User: The target is a bacterial adenylate kinase: MVAGHPLRLVVVGRQGAGKGTQCVRVSHRYAIPHISTGDMLRAAVAADSPFGQLAKSFMDRGELVPDSVINGVIAERLEQPDARLRGFVLDGFPRTREQAVALNDLLAPASLNMVINLEVPVDLVLRRLSSRRVCSVCGSIYSDELPPRTPGICDNCGGELIQREDDTEAAILRRLEIYEQTTTPLLGFYTEMNLLEIVDGVGTPEVVLGRISEVLASHGFFEGGR

The starting minibinder is: MSEREREEEYREILRKLEELRRELRELEEAADRGESLDGFDFYDFAKRLVDVKIDPSLPRDDRDELARERASIQRRLYRLYRRWMASR

Co-folded model of the target and the binder:
């Protein structure tokens, strides 16, 4: 931990890159709040704040929460004492250049310390996502890394294991293409600001965390409790 | 969309944001004078702000500027809301 200074991180990565796992580990190692989009929205709704009320209205109608509402919710979240005093690791935000520009303004005169881009090869992402199976009865999740004891049969309830329609190779490739189109301008913004660090996301969670820790240490950001 | 049409769209979006910014500034000044904000609808303001759409066909620099303007208003609205909550 940088003594007396908040540590402000963003982690980006395509679906299947291990982003969520690393955000949790970084949060624990550096003693900073892990702020996910979902947790942030739930907290804003519970607090009944202006943008939280607005987010709730979209959620109650079964609609996706617009990016402009999410920007407002992040503005509210960043004013909280834990984020202000310790910093944060943001997971799932920003997703676009517009959101990155907004975040930079919201933090001024402070700034992010680093944006970590977890990279994995597309073929690895395809294997991870396409192998996913979900029990049609209880929802238990299986994969090549966590296979059921009996092929096609849920260990928990005996139900049929199915592949979600959005986990087919074609569906995954489509989402990866959309991700690339949206993310390239985002990464360009952070490159221009000299904040972007690319980290190899291939390996065990421990190995990848080690790479993240090394890059943080190279910029003077060290592990430590508060 | 032609260059002239894009410029007109940019000015229209900026005008909407400036109107909201002016309204917010008046409320901030009223709060500074000790006036109550109990009658102000923070939810309605947030909704009107979100309804201002930044046209993705606009040039990058224009979109960035509008995004910064909206973010500033969002932050100030939340800060004013906190002042009101603390004063209740």
């Amino acid at each position: 931990m940088v003594a007396g200074h908040p540590l402000r991180l963003v982690v980006v990565g395509r679906q299947g890159a291990g982003k969520g796992t690393q955000c949790v580990r970084v949060s624990h190692r550096y003693a900073i709040p892990h702020i996910s989009t979902g947790d942030m929205l739930r907290a804003a709704v519970a607090a009944d704040s202006p943008f939280g009320q607005l987010a709730k209205s979209f959620m109650d109608r079964g609609e996706l929460v617009p990016d402009s509402v999410i920007n407002g919710v992040i503005a509210e979240r960043l004013e909280q004492p834990d984020a202000r005093l310790r910093g944060f690791v943001l997971d799932g935000f920003p997703r676009t250049r517009e959101q990155a520009v907004a975040l930079n303004d919201l933090l001024a005169p402070a700034s992010l310390n680093m944006v970590i881009n977890l990279e994995v090869p597309v073929d690895l992402v395809l294997r991870r996502l396409s192998s996913r199976r979900v029990c049609s009865v209880c929802g238990s999740i299986y994969s090549d890394e966590l296979p059921p004891r009996t092929p096609g049969i849920c260990d928990n309830c005996g139900g049929e294991l199915i592949q979600r329609e959005d986990d087919t190779e074609a569906a995954i490739l489509r989402r990866l293409e959309i991700y690339e189109q949206t993310t390239t301008p985002l990464l360009g913004f952070y490159t221009e600001m000299n904040l972007l660090e690319i980290v190899d996301g291939v390996g065990t969670p421990e190995v990848v965390l080690g790479r993240i820790s090394e890059v943080l240490a190279s910029h003077g950001f060290f592990e430590g409790g508060r | 969309m032609s260059e002239r049409e894009r410029e007109e769209e940019y000015r229209e979006i900026l005008r909407k944001l400036e109107e909201l910014r002016r309204e917010l500034r008046e409320l901030e000044e009223a709060a500074d004078r000790g006036e109550s904000l109990d009658g102000f609808d923070f939810y309605d303001f947030a909704k009107r702000l979100v309804d201002v759409k930044i046209d993705p066909s606009l040039p990058r620099d224009d979109r960035d500027e509008l995004a910064r303007e909206r973010a500033s208003i969002q932050r100030r609205l939340y800060r004013l809301y906190r002042r009101w909550m603390a004063s209740r």

Advisor: All structures and binding outcomes here are computed predictions, not measurements.

User: Can the p.Arg79Ile variant out-bind its parent, the starting design?

Advisor: No, it is predicted to tie, so the parent stays. Arg79, on binder helix 3, forms a salt bridge with target Glu79, whereas isoleucine only rests against it. Binder Arg75 gains a bridge to that glutamate and binder Arg82 a hydrogen bond to its backbone, which may compensate.

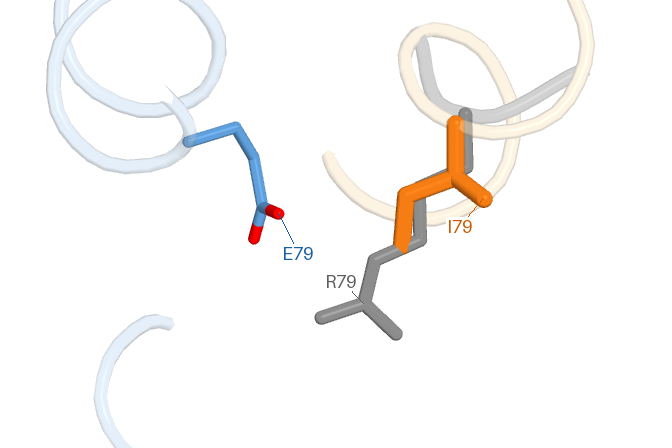
The p.Arg79Ile site, with the old side chain in gray, the new in orange and target Glu79 in blue. In every panel, a dashed line is a polar contact in that particular model; a bond that most other predictions lack is treated as absent in the text.

User: Is p.Gln74His predicted to bind more strongly?

Advisor: No, it is predicted to bind far more weakly. Binder Gln74, on helix 3, lies against target Phe51 and Asn71 and hydrogen-bonds to the backbone of target Ser68. The variant has no reliable pose; perhaps a rigid ring fits poorly where a flexible chain sits.

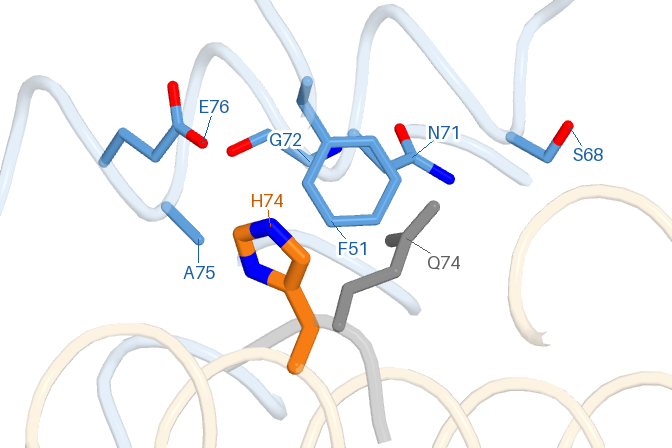
The p.Gln74His site with target Phe51, Ser68 and Asn71.

User: Is binding gained or reduced with p.Arg82His?

Advisor: Greatly reduced, in the prediction. Binder Arg82, late in helix 3, pairs with target Glu79. With the shorter, mostly neutral histidine, the binder cannot be placed confidently, leaving the cause uncertain.

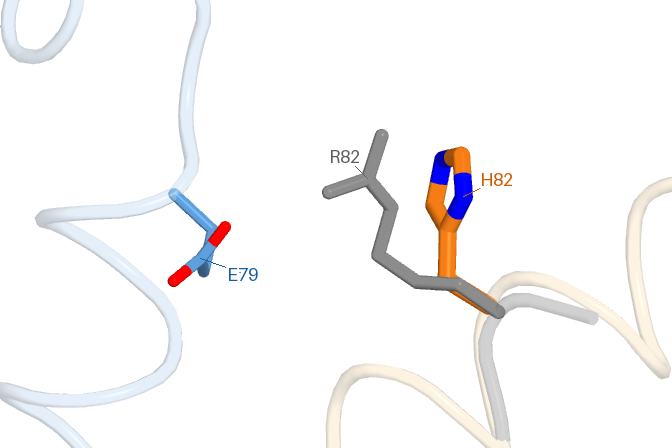
The p.Arg82His site with target Glu79.

User: Would p.Tyr78Phe strengthen the binder's grip?

Advisor: No, it weakens the predicted grip. Tyr78, on binder helix 3, lies against target Glu76 and Glu79, while phenylalanine meets target Phe51, Asn71 and Gly72 instead. The hydroxyl may help keep the ring beside the polar patch.

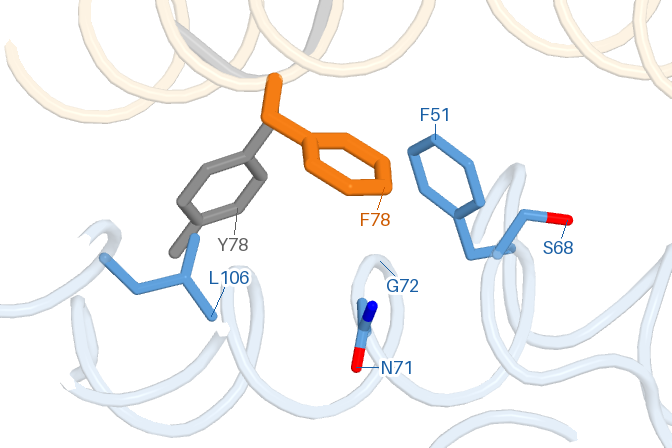
The p.Tyr78Phe site with target Phe51, Asn71 and Gly72, the old binder overlaid on the new pose.

User: What happens to binding with p.Asp64Tyr?

Advisor: It is expected to deteriorate sharply, and no dependable pose emerges. Asp64, early in binder helix 3, forms a salt bridge with target Arg97 and touches target Val101. Tyrosine removes the charge and adds bulk, either of which could be responsible.

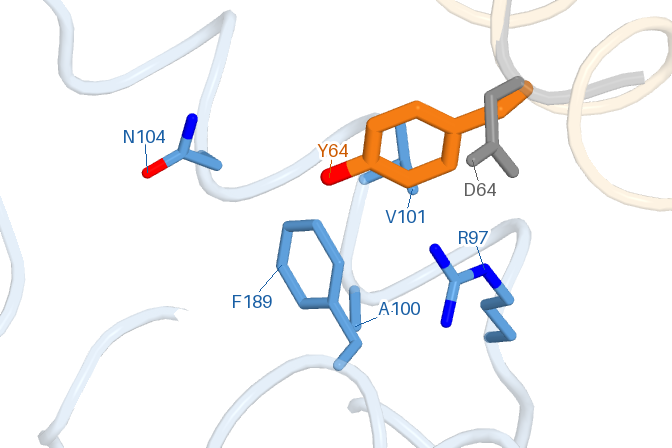
The p.Asp64Tyr variant overlaid on the parent's pose, with target Arg97 and Val101.

User: Explain briefly how p.Arg82Lys changes binding.

Advisor: It leaves predicted binding about as is, and is not kept. Lysine retains the positive charge but loses the bridge to target Glu79 and finds no lasting contact. That bridge therefore seems dispensable, and its loss alone would not explain the histidine result.

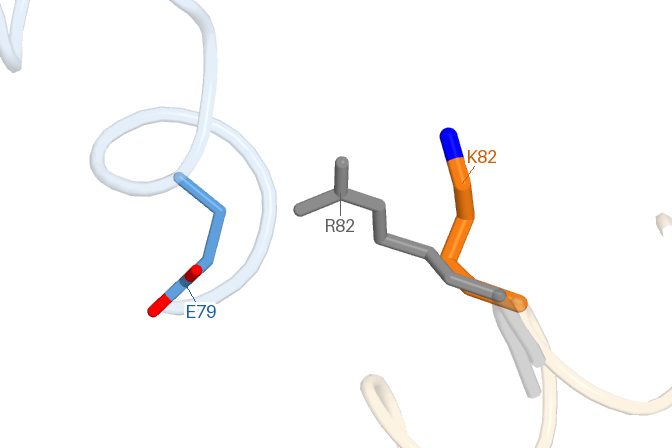
The p.Arg82Lys site with target Glu79.

User: Can p.Arg79Pro out-bind the parent?

Advisor: No, it is predicted to fall short. Proline gives up the bridge to target Glu79 without a replacement. The pose shifts, bringing binder Gln74 against target Ser68, and binder Tyr78 against target Ala75 and Leu106. Since isoleucine is tolerated here, proline's tendency to disrupt helices is a likelier cause than the lost charge.

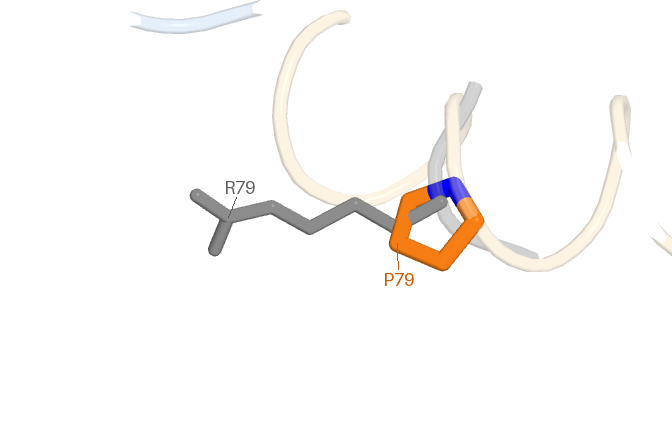
The p.Arg79Pro site, the old binder overlaid on the new pose.

User: Is p.Tyr78Glu predicted to bind more strongly?

Advisor: No, its computed binding is far weaker, with no trustworthy pose. An acid replaces the ring beside target Glu76 and Glu79, so charge repulsion plausibly compounds the loss of packing.

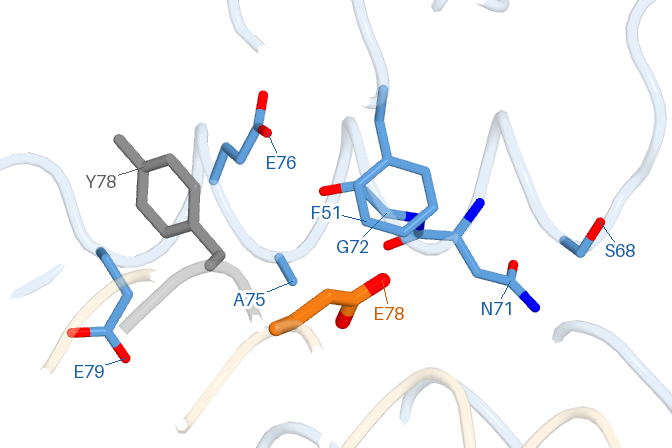
The p.Tyr78Glu site with target Phe51, Glu76 and Glu79.

User: Is binding gained or reduced with p.Tyr78Gly?

Advisor: Heavily reduced, by prediction, and the binder's placement is again uncertain. Glycine offers no side chain to target Glu76 and Glu79, and may also loosen the helix.

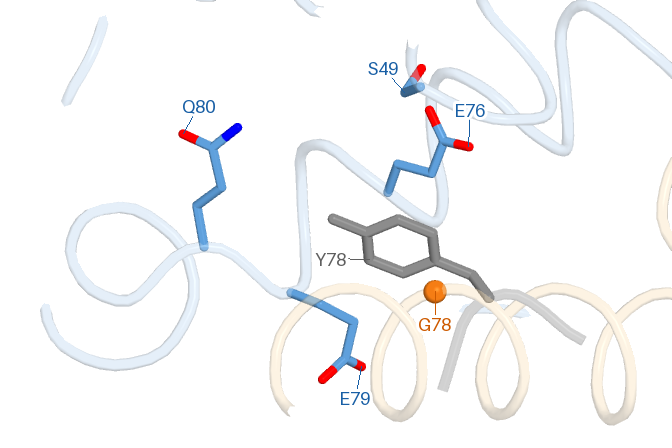
The p.Tyr78Gly site with target Glu76, Glu79 and Gln80.

User: Would p.Met85Lys strengthen the grip?

Advisor: Yes, it strengthens predicted binding, and this variant becomes the parent. Neither residue, near the end of binder helix 3, touches the target consistently in this trial. Binder Arg79 gains packing against target Glu79, while binder Arg82 loses its bridge there. These contacts do not clearly explain the gain.

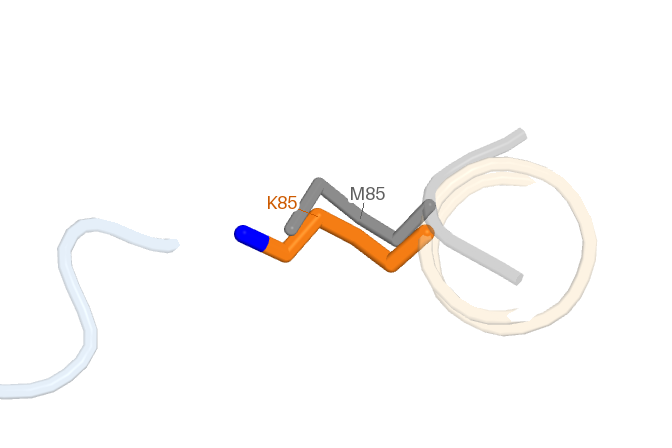
The old and new side chains of p.Met85Lys.

User: What happens when the binder also carries p.Tyr81Trp?

Advisor: Binding is predicted to improve, and the mutation is carried forward. Tyr81, on binder helix 3, rests on target Ser49 and Pro50 and hydrogen-bonds to the backbone of target Asp48. Tryptophan keeps the packing without that bond, and binder Ala46 gains contact with target Leu54. The broader ring may cover this loop and the adjoining proline better.

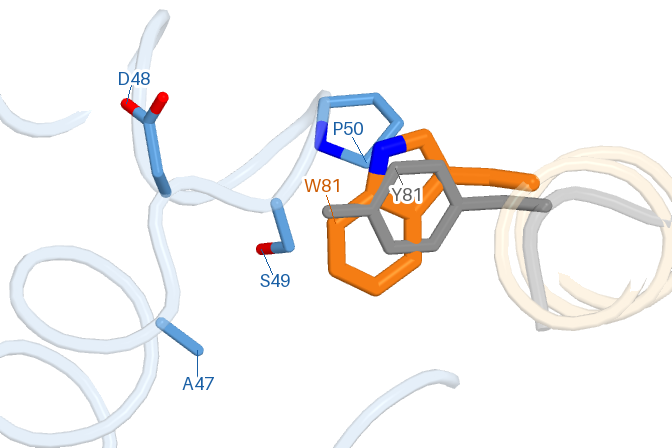
The p.Tyr81Trp site with target Asp48, Ser49 and Pro50.

User: Explain briefly how p.Gln74Met changes binding.

Advisor: It boosts predicted binding and joins the parent. Like glutamine in the preceding design, methionine lies against target Phe51, Asn71 and Gly72, but it drops the hydrogen bond to target Ser68. Binder Arg75 gains packing against target Glu79. A flexible, nonpolar chain probably suits the neighboring phenylalanine, and histidine's problem now looks more like shape than a missing bond.

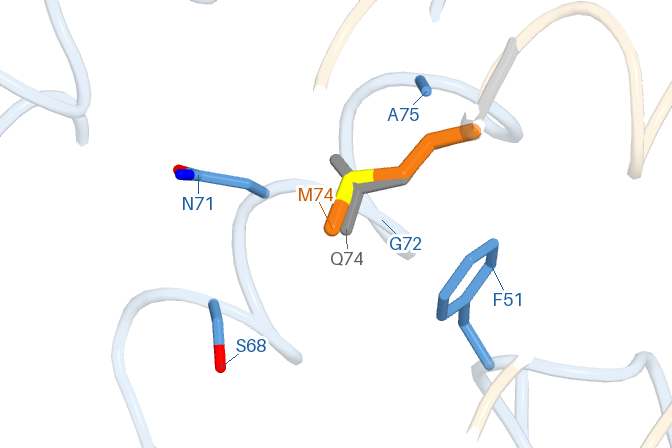
The p.Gln74Met site with target Phe51, Ser68, Asn71 and Gly72.

User: Can p.Arg75Tyr out-bind this parent?

Advisor: No, it falls short in the prediction. Arg75, on binder helix 3, touches target Glu79 and Leu106 and hydrogen-bonds to the leucine's backbone. Tyrosine still touches the leucine but bonds to the glutamate instead. Binder Arg79 loses its packing against that glutamate, while binder Trp81 reaches target Ala47. Arginine's charge or backbone bond may be worth more than these replacements.

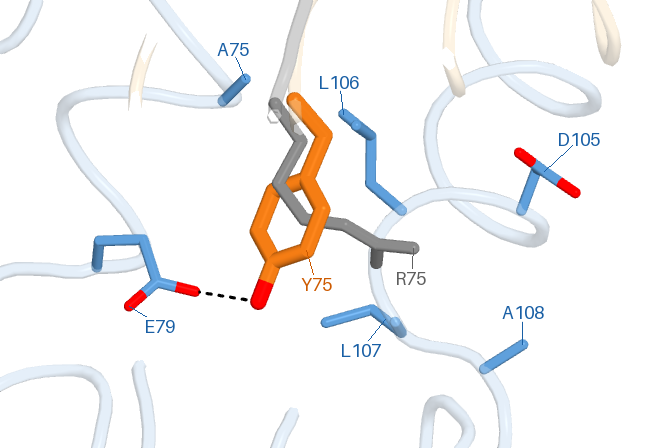
The p.Arg75Tyr site with target Glu79, Asp105 and Leu106.

User: Is p.Ala67Tyr predicted to bind more strongly?

Advisor: No, predicted binding is comparable, so alanine stays. Ala67, on binder helix 3, touches target Val101. Tyrosine also reaches target Glu98, and binder Trp81 picks up target Asp48, but the added contact brings no evident benefit.

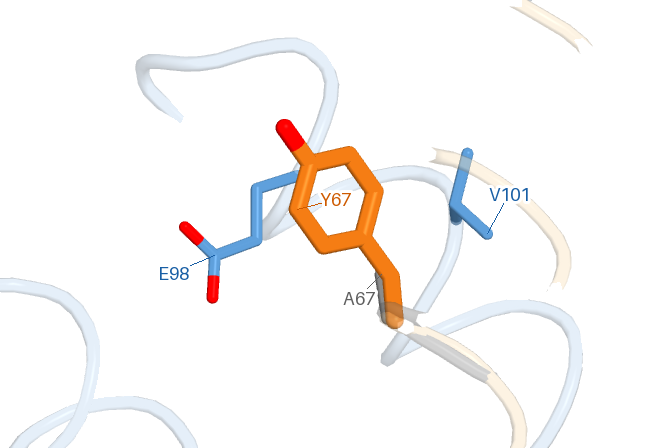
The p.Ala67Tyr site with target Glu98 and Val101.

User: Is binding gained or reduced with p.Arg60Met?

Advisor: Neither; computed binding is about unchanged, and the parent stands. Arg60, early in binder helix 3, pairs with target Glu192 but sits against the like-charged target Arg97. Methionine keeps only the packing against that arginine, so lost attraction and relieved repulsion may cancel.

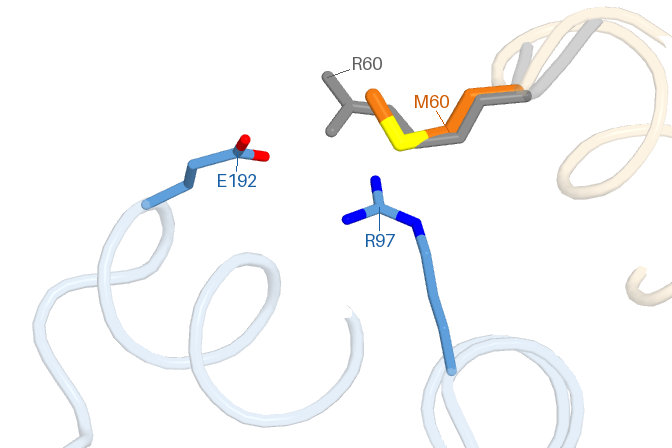
The p.Arg60Met site with target Arg97 and Glu192.

User: Would p.Phe42Arg strengthen the grip?

Advisor: No, it greatly weakens the modelled grip. Both residues, on binder helix 2, touch target Pro50. Yet binder Arg68 and Ala71 lose contact with target Val101 and Ala102, respectively, and binder Arg82 lacks the bridge to target Glu79 seen in the current parent. Replacing an aromatic face on proline with a charged chain may unsettle the wider interface.

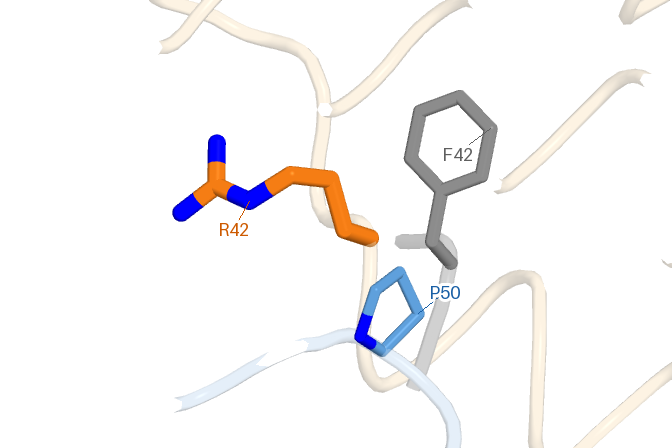
The p.Phe42Arg site with target Pro50.

User: Which design is best overall?

Advisor: The one carrying p.Gln74Met + p.Tyr81Trp + p.Met85Lys, predicted to bind far better than the start. In its confidently modelled interface, binder Lys85 hydrogen-bonds to the backbone of target Ala47, and binder Tyr78 to target Gln80.

Its sequence is: MSEREREEEYREILRKLEELRRELRELEEAADRGESLDGFDFYDFAKRLVDVKIDPSLPRDDRDELARERASIMRRLYRLWRRWKASR

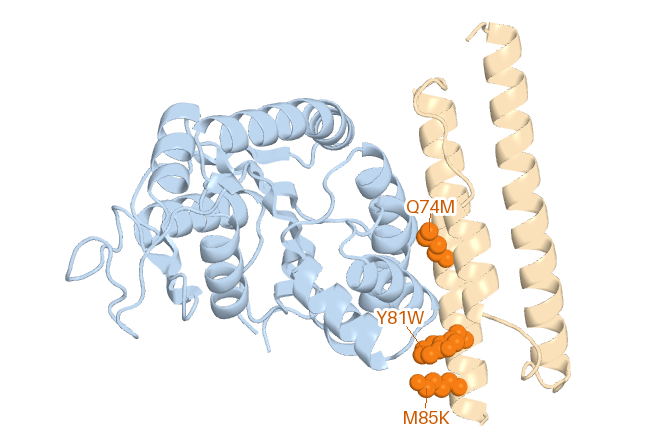
The final complex, with the target pale blue, the binder pale orange and the mutated side chains as orange spheres.

User: What does this target want from a binder?

Advisor: The predictions favor nonpolar cover around target Pro50 and Phe51: an aromatic ring at binder position 42, flexible methionine at 74 and tryptophan at 81. Around target Glu79, they favor tyrosine at binder position 78 and arginine at 75. They also favor binder Asp64 opposite target Arg97, and binder Lys85, though its role is less clear.

Binder positions 60, 67, 79 and 82 tolerate some substitutions without predicted gain. In the binder, the predictions argue against histidine at 74 or 82, proline at 79, tyrosine at 64 or 75, arginine at 42, and stripping Tyr78 of its hydroxyl or ring.